Side-chain substitutions in a minibinder against a transcriptional repressor

The target was a transcriptional repressor from Actinomycetota, or possibly one domain of it.

Target sequence: MGEDLHRAVADRLDLDGQRYTSGRRTLVETLVGATRPLTAAEVVTESDLSQSSAYRNLSVLEGAGVVHRVSGTDEFARFELAEDLTDHHHHHLICESCGVVRDFTVPDALEESVDALASQVARSAGFEVRDHRLDLFGHCADCRSATQV

Starting minibinder: RRLRRPNRRDVRDMERYFSEFIEQQYDDVRRRYRRRRGGDDDDDDDDELEDEIAMELFQNAERTIRRRFGPISLDDLMLLFMRPFEYFLRRRR

This is the structural model for those sequences.
């Protein structure tokens, strides 16, 4: 996290006719500090914002493209910073039992291999490919333990 | 009590209801909060006033929504409410 991030966020908000308030800065810092995408309720808990302020600011940040929703297998939306505001892709581990979503990253060499694959596929399909996501589905440690009789 | 996940049609219907409710009720609620703050619209602006209005509008609509669509979590309903609310505010600018 650095002043370059906050400048980029402020620029996006300005393009959307919004101000980068201290509450919105707090919310961005909360998401940067998280090790996984957070539900709106988790954002309220982790930030020092009132419930209404947190929920409304999430909506503003999402509308400006600063924050993106991440859908798991449950009905609860999760939020993280847009990938192009960070230095690298955050990929997701998704529990099919409880719906928890966790971030993971891969070594740069592996990301380069995925990018090379994406380029090859794009050429053969006639697509312009701009980005990729890797979601892995399974069961978290807690849910694996719960299935033991 | 078991919480319910809304399907796409339910989400669309809830957002439409919220949009219509906001259109109908926003000005009355805003006027009331402006009087309590003793003030000019332009003076104390903004996010804090709009946060208070959003919460009251949501609370006024929430009972009807839960009755119609079942036991959806309040947090999820509040999130669904905020999108139409922000859209409404952008149009009034």

All structures and effects came from computational assessment of the interface, with nothing measured in the laboratory.

1. The first mutant changed binder aspartate 75 to glutamate and arginine 90 to tyrosine, both in helix 3. Asp75 had hydrogen-bonded to target Tyr55, and Arg90 had formed a salt bridge with target Asp16. The modelled interface deteriorated relative to the starting design, which was retained. The mutant could not be placed reliably on the target, and either substitution may have been responsible.

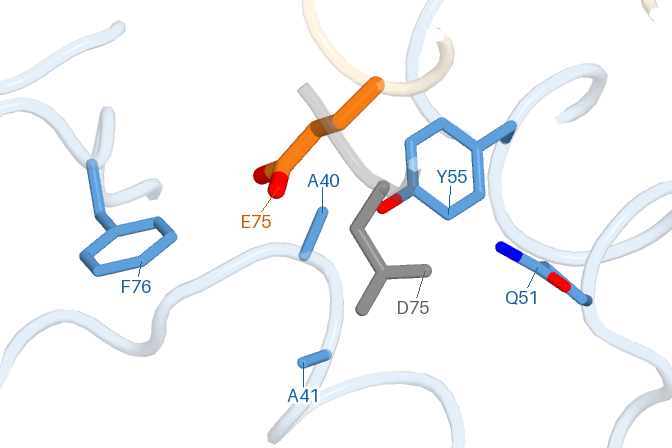
Aspartate 75 to glutamate, with the old side chain gray, the new one orange and target residues, including Gln51 and Tyr55, blue. Dashes in these pictures mark polar contacts in a single prediction; a bond that most other predictions lack is treated as absent in the text.

2. Binder leucine 79 to valine altered a helix 3 residue that lay against target Tyr55 and Phe79. The predicted effect was negative. No dependable binding mode emerged, but the shorter valine may have failed to reach these aromatic rings.

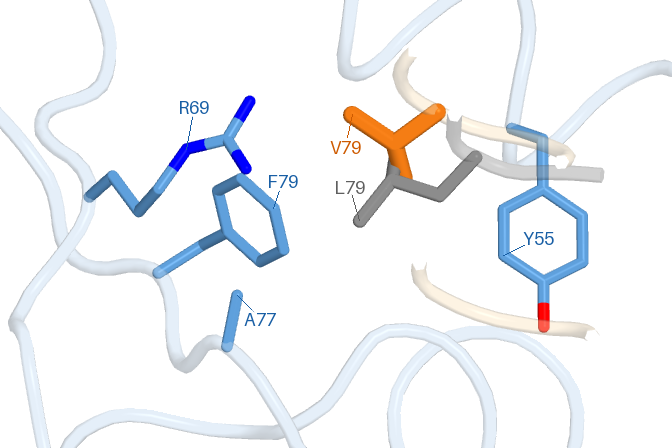
Leucine 79 to valine, near target Tyr55, Arg69 and Phe79.

3. Binder aspartate 75 to tyrosine put a large ring where a carboxylate had bonded to target Tyr55. The modelled interface deteriorated. The binder's position was uncertain, perhaps because this site suited a short hydrogen-bond acceptor.

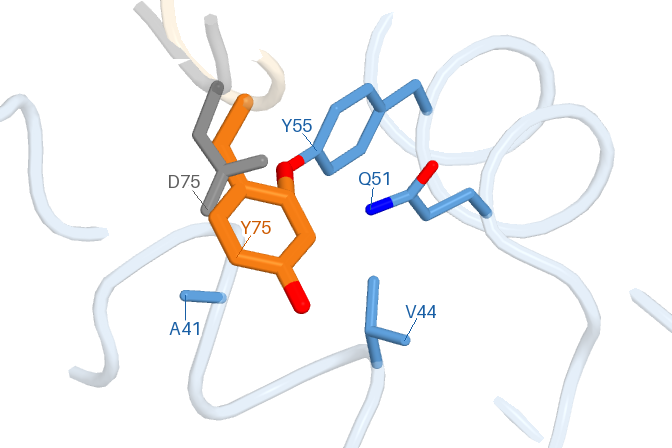
Aspartate 75 to tyrosine, near target Val44, Gln51 and Tyr55.

4. This mutant combined proline 6 to arginine, aspartate 47 to glutamate and glutamate 86 to threonine. Binder Pro6, in a loop, had no lasting contact, while Asp47 in helix 2 and Glu86 in helix 3 formed salt bridges with target Arg56. Together they had a negative predicted effect. No reliable complex resulted, possibly because the acidic surroundings of that arginine were disturbed.

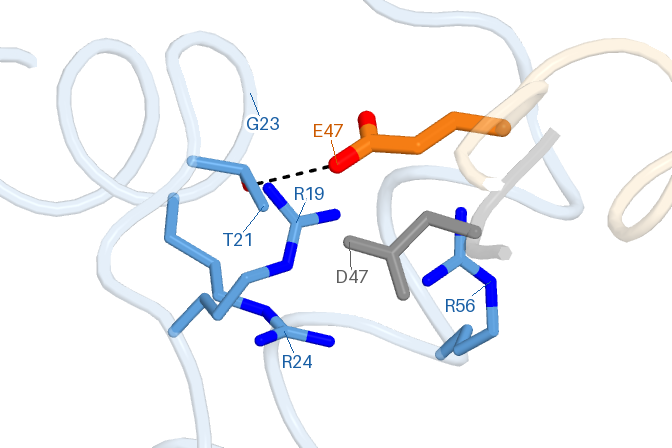
Aspartate 47 to glutamate, near target Thr21, Arg24 and Arg56.

5. In helix 2, aspartate 51 to serine replaced a binder residue that touched target Ser52 and Ser53 and paired with the charge of Arg56. The modelled interface improved greatly, making this the best design so far. Ser51 still touched target Ser52 and hydrogen-bonded to Arg56, while binder Asp43 gained contacts with target Arg19, including a salt bridge. The smaller side chain may have let the helix settle more comfortably while preserving a polar link.

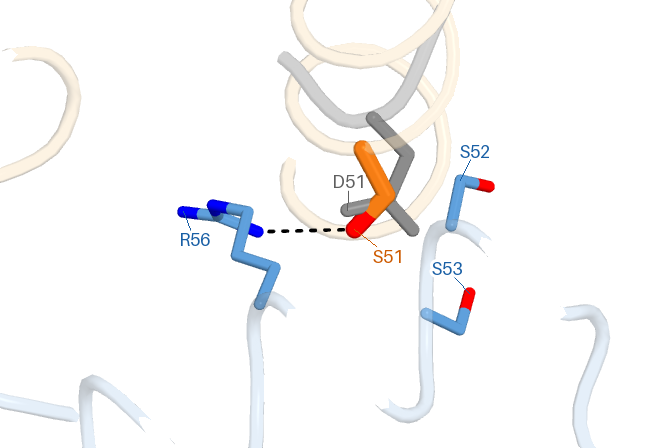
Aspartate 51 to serine, near target Ser52, Ser53 and Arg56.

6. With Ser51 carried forward, the next mutant changed leucine 3 to lysine and glutamate 86 to alanine. Binder Leu3, in a loop, had rested on target Glu75, and Glu86 had contacted target Val60 and formed a salt bridge with Arg56. The predicted effect was strongly negative. The binder had no clear placement. Losing the carboxylate was a plausible cause, although the lysine could also have contributed.

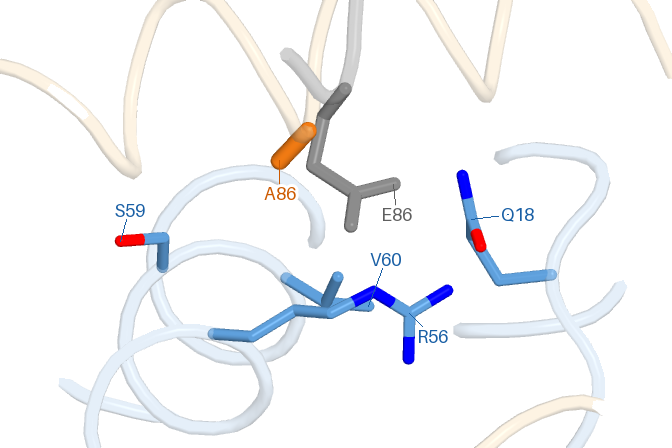
Glutamate 86 to alanine, near target Gln18, Arg56 and Val60.

7. Glutamate 52 to aspartate in helix 2 was paired with methionine 78 to valine in helix 3. Binder Glu52 had only grazed target Ser52, while Met78 lay against target Gln51 and Tyr55. The modelled interface improved, and both substitutions were kept. Asp52 hydrogen-bonded to target Ser52, and Val78 stayed on Tyr55, now joined by binder Met55, although binder Asp43 lost its salt bridge. Shorter side chains may have fitted this surface better, but neither was tested alone.

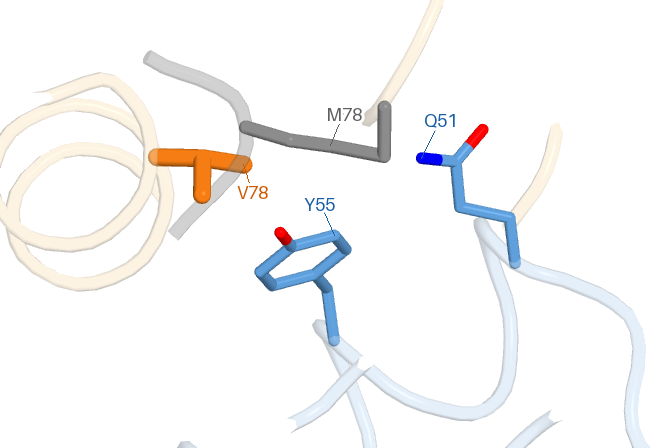
Methionine 78 to valine, near target Gln51 and Tyr55.

8. This mutant carried aspartate 47 to serine, methionine 55 to phenylalanine and glutamate 86 to aspartate. Binder Asp47 had formed salt bridges with target Arg24 and Arg56, Met55 in helix 2 had touched target Ser52 and Tyr55, and Glu86 had reached target Gln18, Arg56 and Val60. The modelled interface deteriorated sharply. Phe55 added contact with target Gln51, but Ser47 scarcely reached Arg56, and Asp86 kept only the hydrogen bond to Gln18. The lost charge pairing may have outweighed the extra packing.

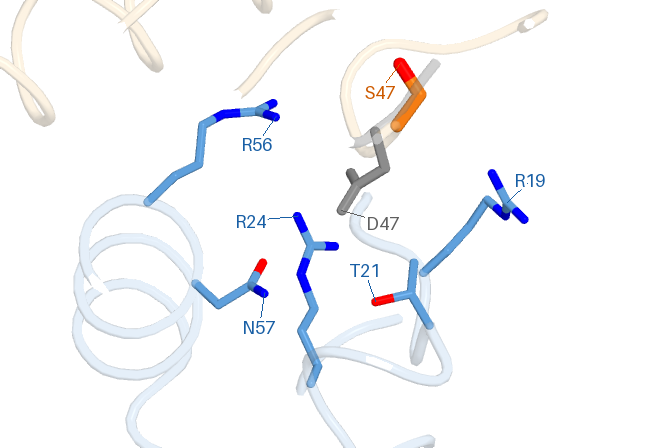
Aspartate 47 to serine, near target Thr21, Arg24 and Arg56.

9. Serine 51 to asparagine came with valine 78 to isoleucine. Binder Ser51 had touched target Ser52 and bonded to Arg56, and Val78 had rested on target Tyr55. The predicted effect was negative. Those contacts survived, and binder Asn51 and Glu48 even gained hydrogen bonds to target Ser53, so the contacts did not explain the result.

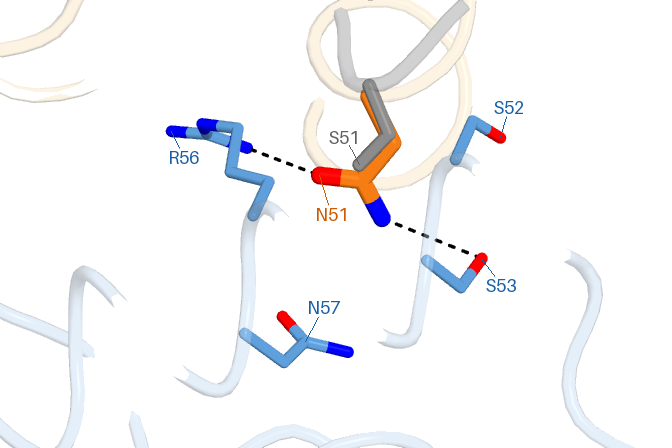
Serine 51 to asparagine, near target Ser52, Ser53 and Arg56.

10. Aspartate 44 to tryptophan, glutamate 50 to phenylalanine and leucine 79 to tyrosine all introduced aromatic rings. Binder Asp44, in a loop, had brushed target Ser22, and Glu50 in helix 2 had brushed Arg56. Binder Leu79 had nestled among target Tyr55, Ser59, Arg69 and Phe79. A large deterioration of the modelled interface followed. No trustworthy arrangement was found. Tyrosine may have overfilled the leucine's site, though the other substitutions could not be excluded.

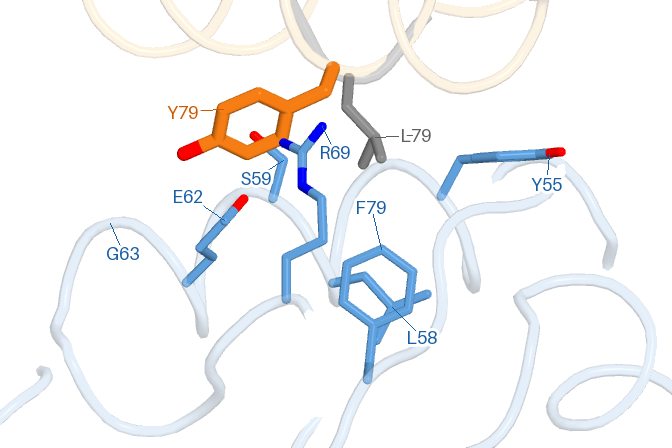
Leucine 79 to tyrosine, overlaid on the earlier design's pose, near target Tyr55, Ser59, Arg69 and Phe79.

11. Made alone, aspartate 47 to serine replaced the binder residue that touched target Thr21 and paired with Arg24 and Arg56. The predicted effect was strongly negative. Ser47 retained only its backbone hydrogen bond to target Arg56. Binder Leu79 also lost contact with target Tyr55, and Glu86 its bond to target Gln18. In this design, the negative charge between the arginines probably helped hold the wider interface in place.

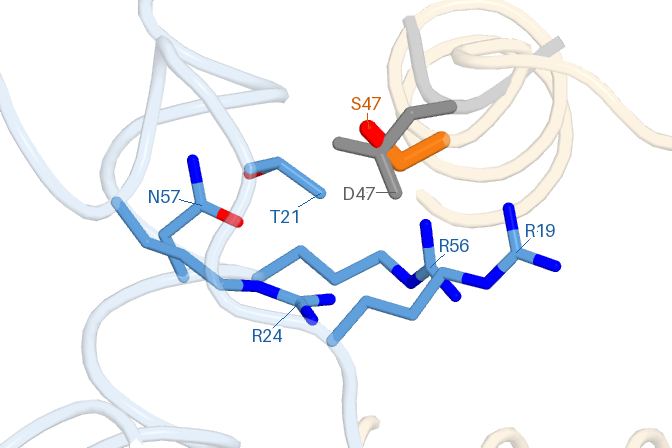
Aspartate 47 to serine, with target Arg19, Thr21, Arg24 and Arg56.

12. Leucine 3 to valine was combined with serine 51 to asparagine. Binder Leu3 had touched target Glu75, and Ser51 had touched target Ser52 and Arg56. The modelled interface deteriorated. Val3 kept its contact and the hydrogen bonds to target Ser53 reappeared, but binder Leu79 came away from target Tyr55. Both mutants containing Asn51 thus fared worse, suggesting, without isolating the cause, that small size mattered more here than added hydrogen bonds.

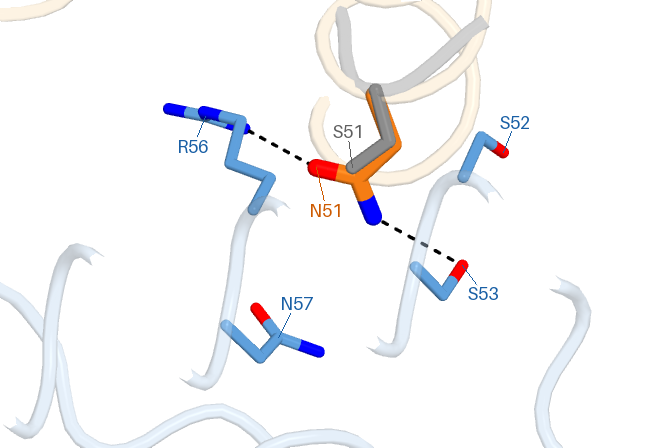
Serine 51 to asparagine, with target Ser52, Ser53, Arg56 and Asn57.

13. Binder aspartate 75 to methionine replaced a residue that hydrogen-bonded to target Tyr55 and the backbone of Ala77. This had a large negative predicted effect. Met75 lay against target Ala40, Tyr55, Leu58 and Phe79 but made neither bond. Binder Leu79 lost contact with target Tyr55, and binder Arg5 approached the like charge of target Arg69. Hydrophobic contact apparently could not replace the directional bonds of aspartate.

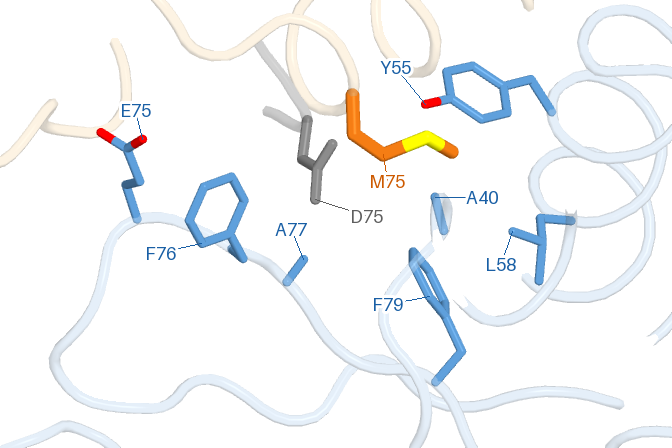
Aspartate 75 to methionine, near target Ala40, Tyr55, Leu58, Ala77 and Phe79.

14. This mutant joined glutamate 50 to leucine, methionine 55 to phenylalanine and leucine 74 to phenylalanine. Binder Glu50 had skimmed target Arg56, Met55 had contacted target Ser52 and Tyr55, and Leu74 in helix 3 had hardly reached that tyrosine. The predicted effect was positive, and the mutant became the best design so far. Phe74 now leaned on target Tyr55 and Phe55 on target Gln51 and Ser52, while Leu50 remained marginal. The broad rings may have covered this patch more fully, although no single substitution could be credited.

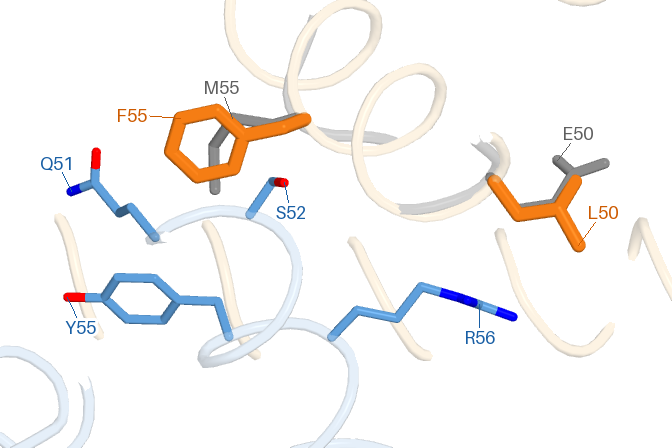
Methionine 55 to phenylalanine and glutamate 50 to leucine, near target Gln51, Ser52, Tyr55 and Arg56.

15. Binder aspartate 75 to leucine exchanged the partner of target Tyr55 and Ala77 for a nonpolar residue of similar shape. The modelled interface deteriorated greatly, and the binder's placement became unreliable. Alongside the glutamate, tyrosine and methionine mutants, this suggested a need for both short reach and hydrogen-bond acceptors.

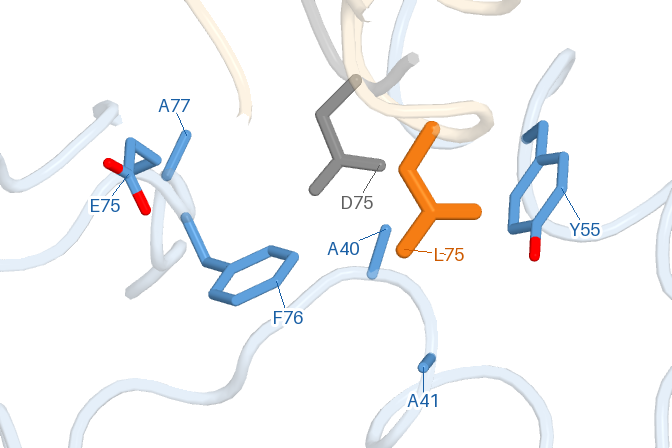
Aspartate 75 to leucine, near target Ala40, Tyr55 and Ala77.

16. Alanine 54 to glutamate changed a residue in binder helix 2 that made only glancing contact with target Arg56. The predicted effect was strongly negative. No convincing complex was obtained. An acid can pair with arginine, but here the longer side chain may have crowded the residues already surrounding it.

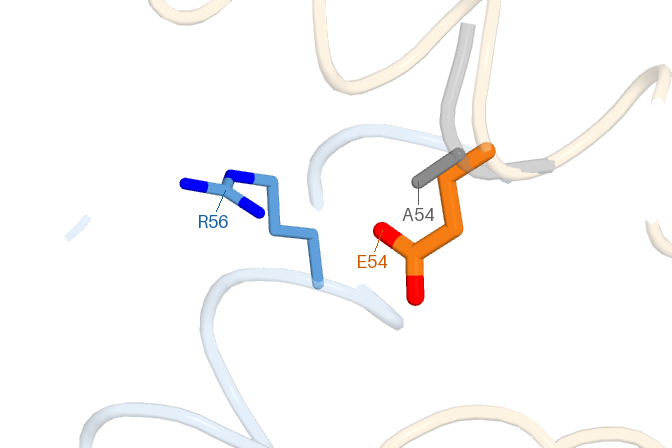
Alanine 54 to glutamate, near target Arg56.

17. Aspartate 47 to serine was paired with glutamate 86 to aspartate. Both binder acids had formed salt bridges with target Arg56, and Asp47 also with Arg24. The modelled interface was essentially unchanged in quality, so the best design so far stood. The salt bridges vanished, but Ser47 hydrogen-bonded to target Arg56 through both side chain and backbone, and Asp86 still bonded to target Gln18. Mutant 8 had differed only in lacking Leu50 and Phe74, so these residues may have cushioned the loss, perhaps helped by the serine's new bond.

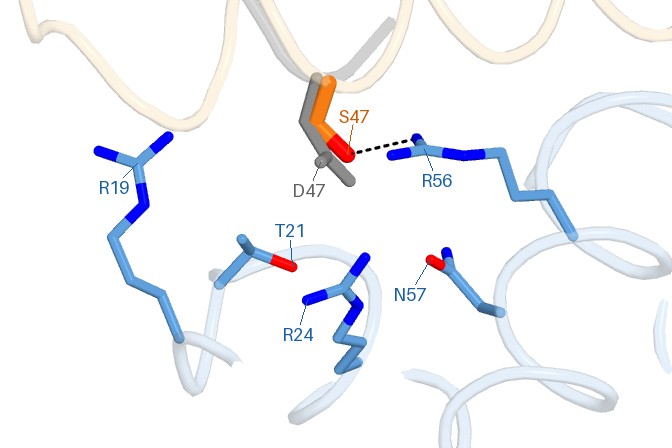
Aspartate 47 to serine, beside target Thr21, Arg24, Arg56 and Asn57.

The best design overall was mutant 14, whose modelled interface was confidently predicted and greatly improved over the start. It carried glutamate 50 to leucine, aspartate 51 to serine, glutamate 52 to aspartate, methionine 55 to phenylalanine, leucine 74 to phenylalanine and methionine 78 to valine.

Final sequence: RRLRRPNRRDVRDMERYFSEFIEQQYDDVRRRYRRRRGGDDDDDDDDELLSDIAFELFQNAERTIRRRFGPISFDDLVLLFMRPFEYFLRRRR

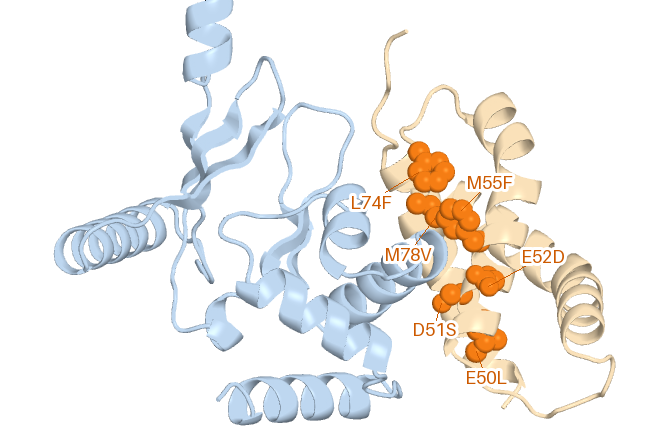
The final complex, with the target pale blue, the binder pale orange and the side chains that differ from the start as orange spheres.

The predictions favored a binder whose helices 2 and 3 surrounded target Tyr55 and Arg56. Around the arginine, they favored a small polar serine at binder position 51, the clearest individual gain, and acids at 47 and 86, although the final design tolerated Ser47 with Asp86. Binder Met82 and Phe85 also lined the arginine but were never varied. Around the tyrosine, they favored a hydrogen-bonding aspartate at binder position 75 and a medium-sized hydrophobic leucine at 79. Binder Asp52 with Val78, and Phe55 and Phe74 with Leu50, were favored as groups, with their main contacts on target Gln51, Ser52 and Tyr55. The predictions argued against replacing binder Asp75, shortening Leu79 or putting glutamate at 54 and, less certainly, against asparagine at 51 or tyrosine at 79.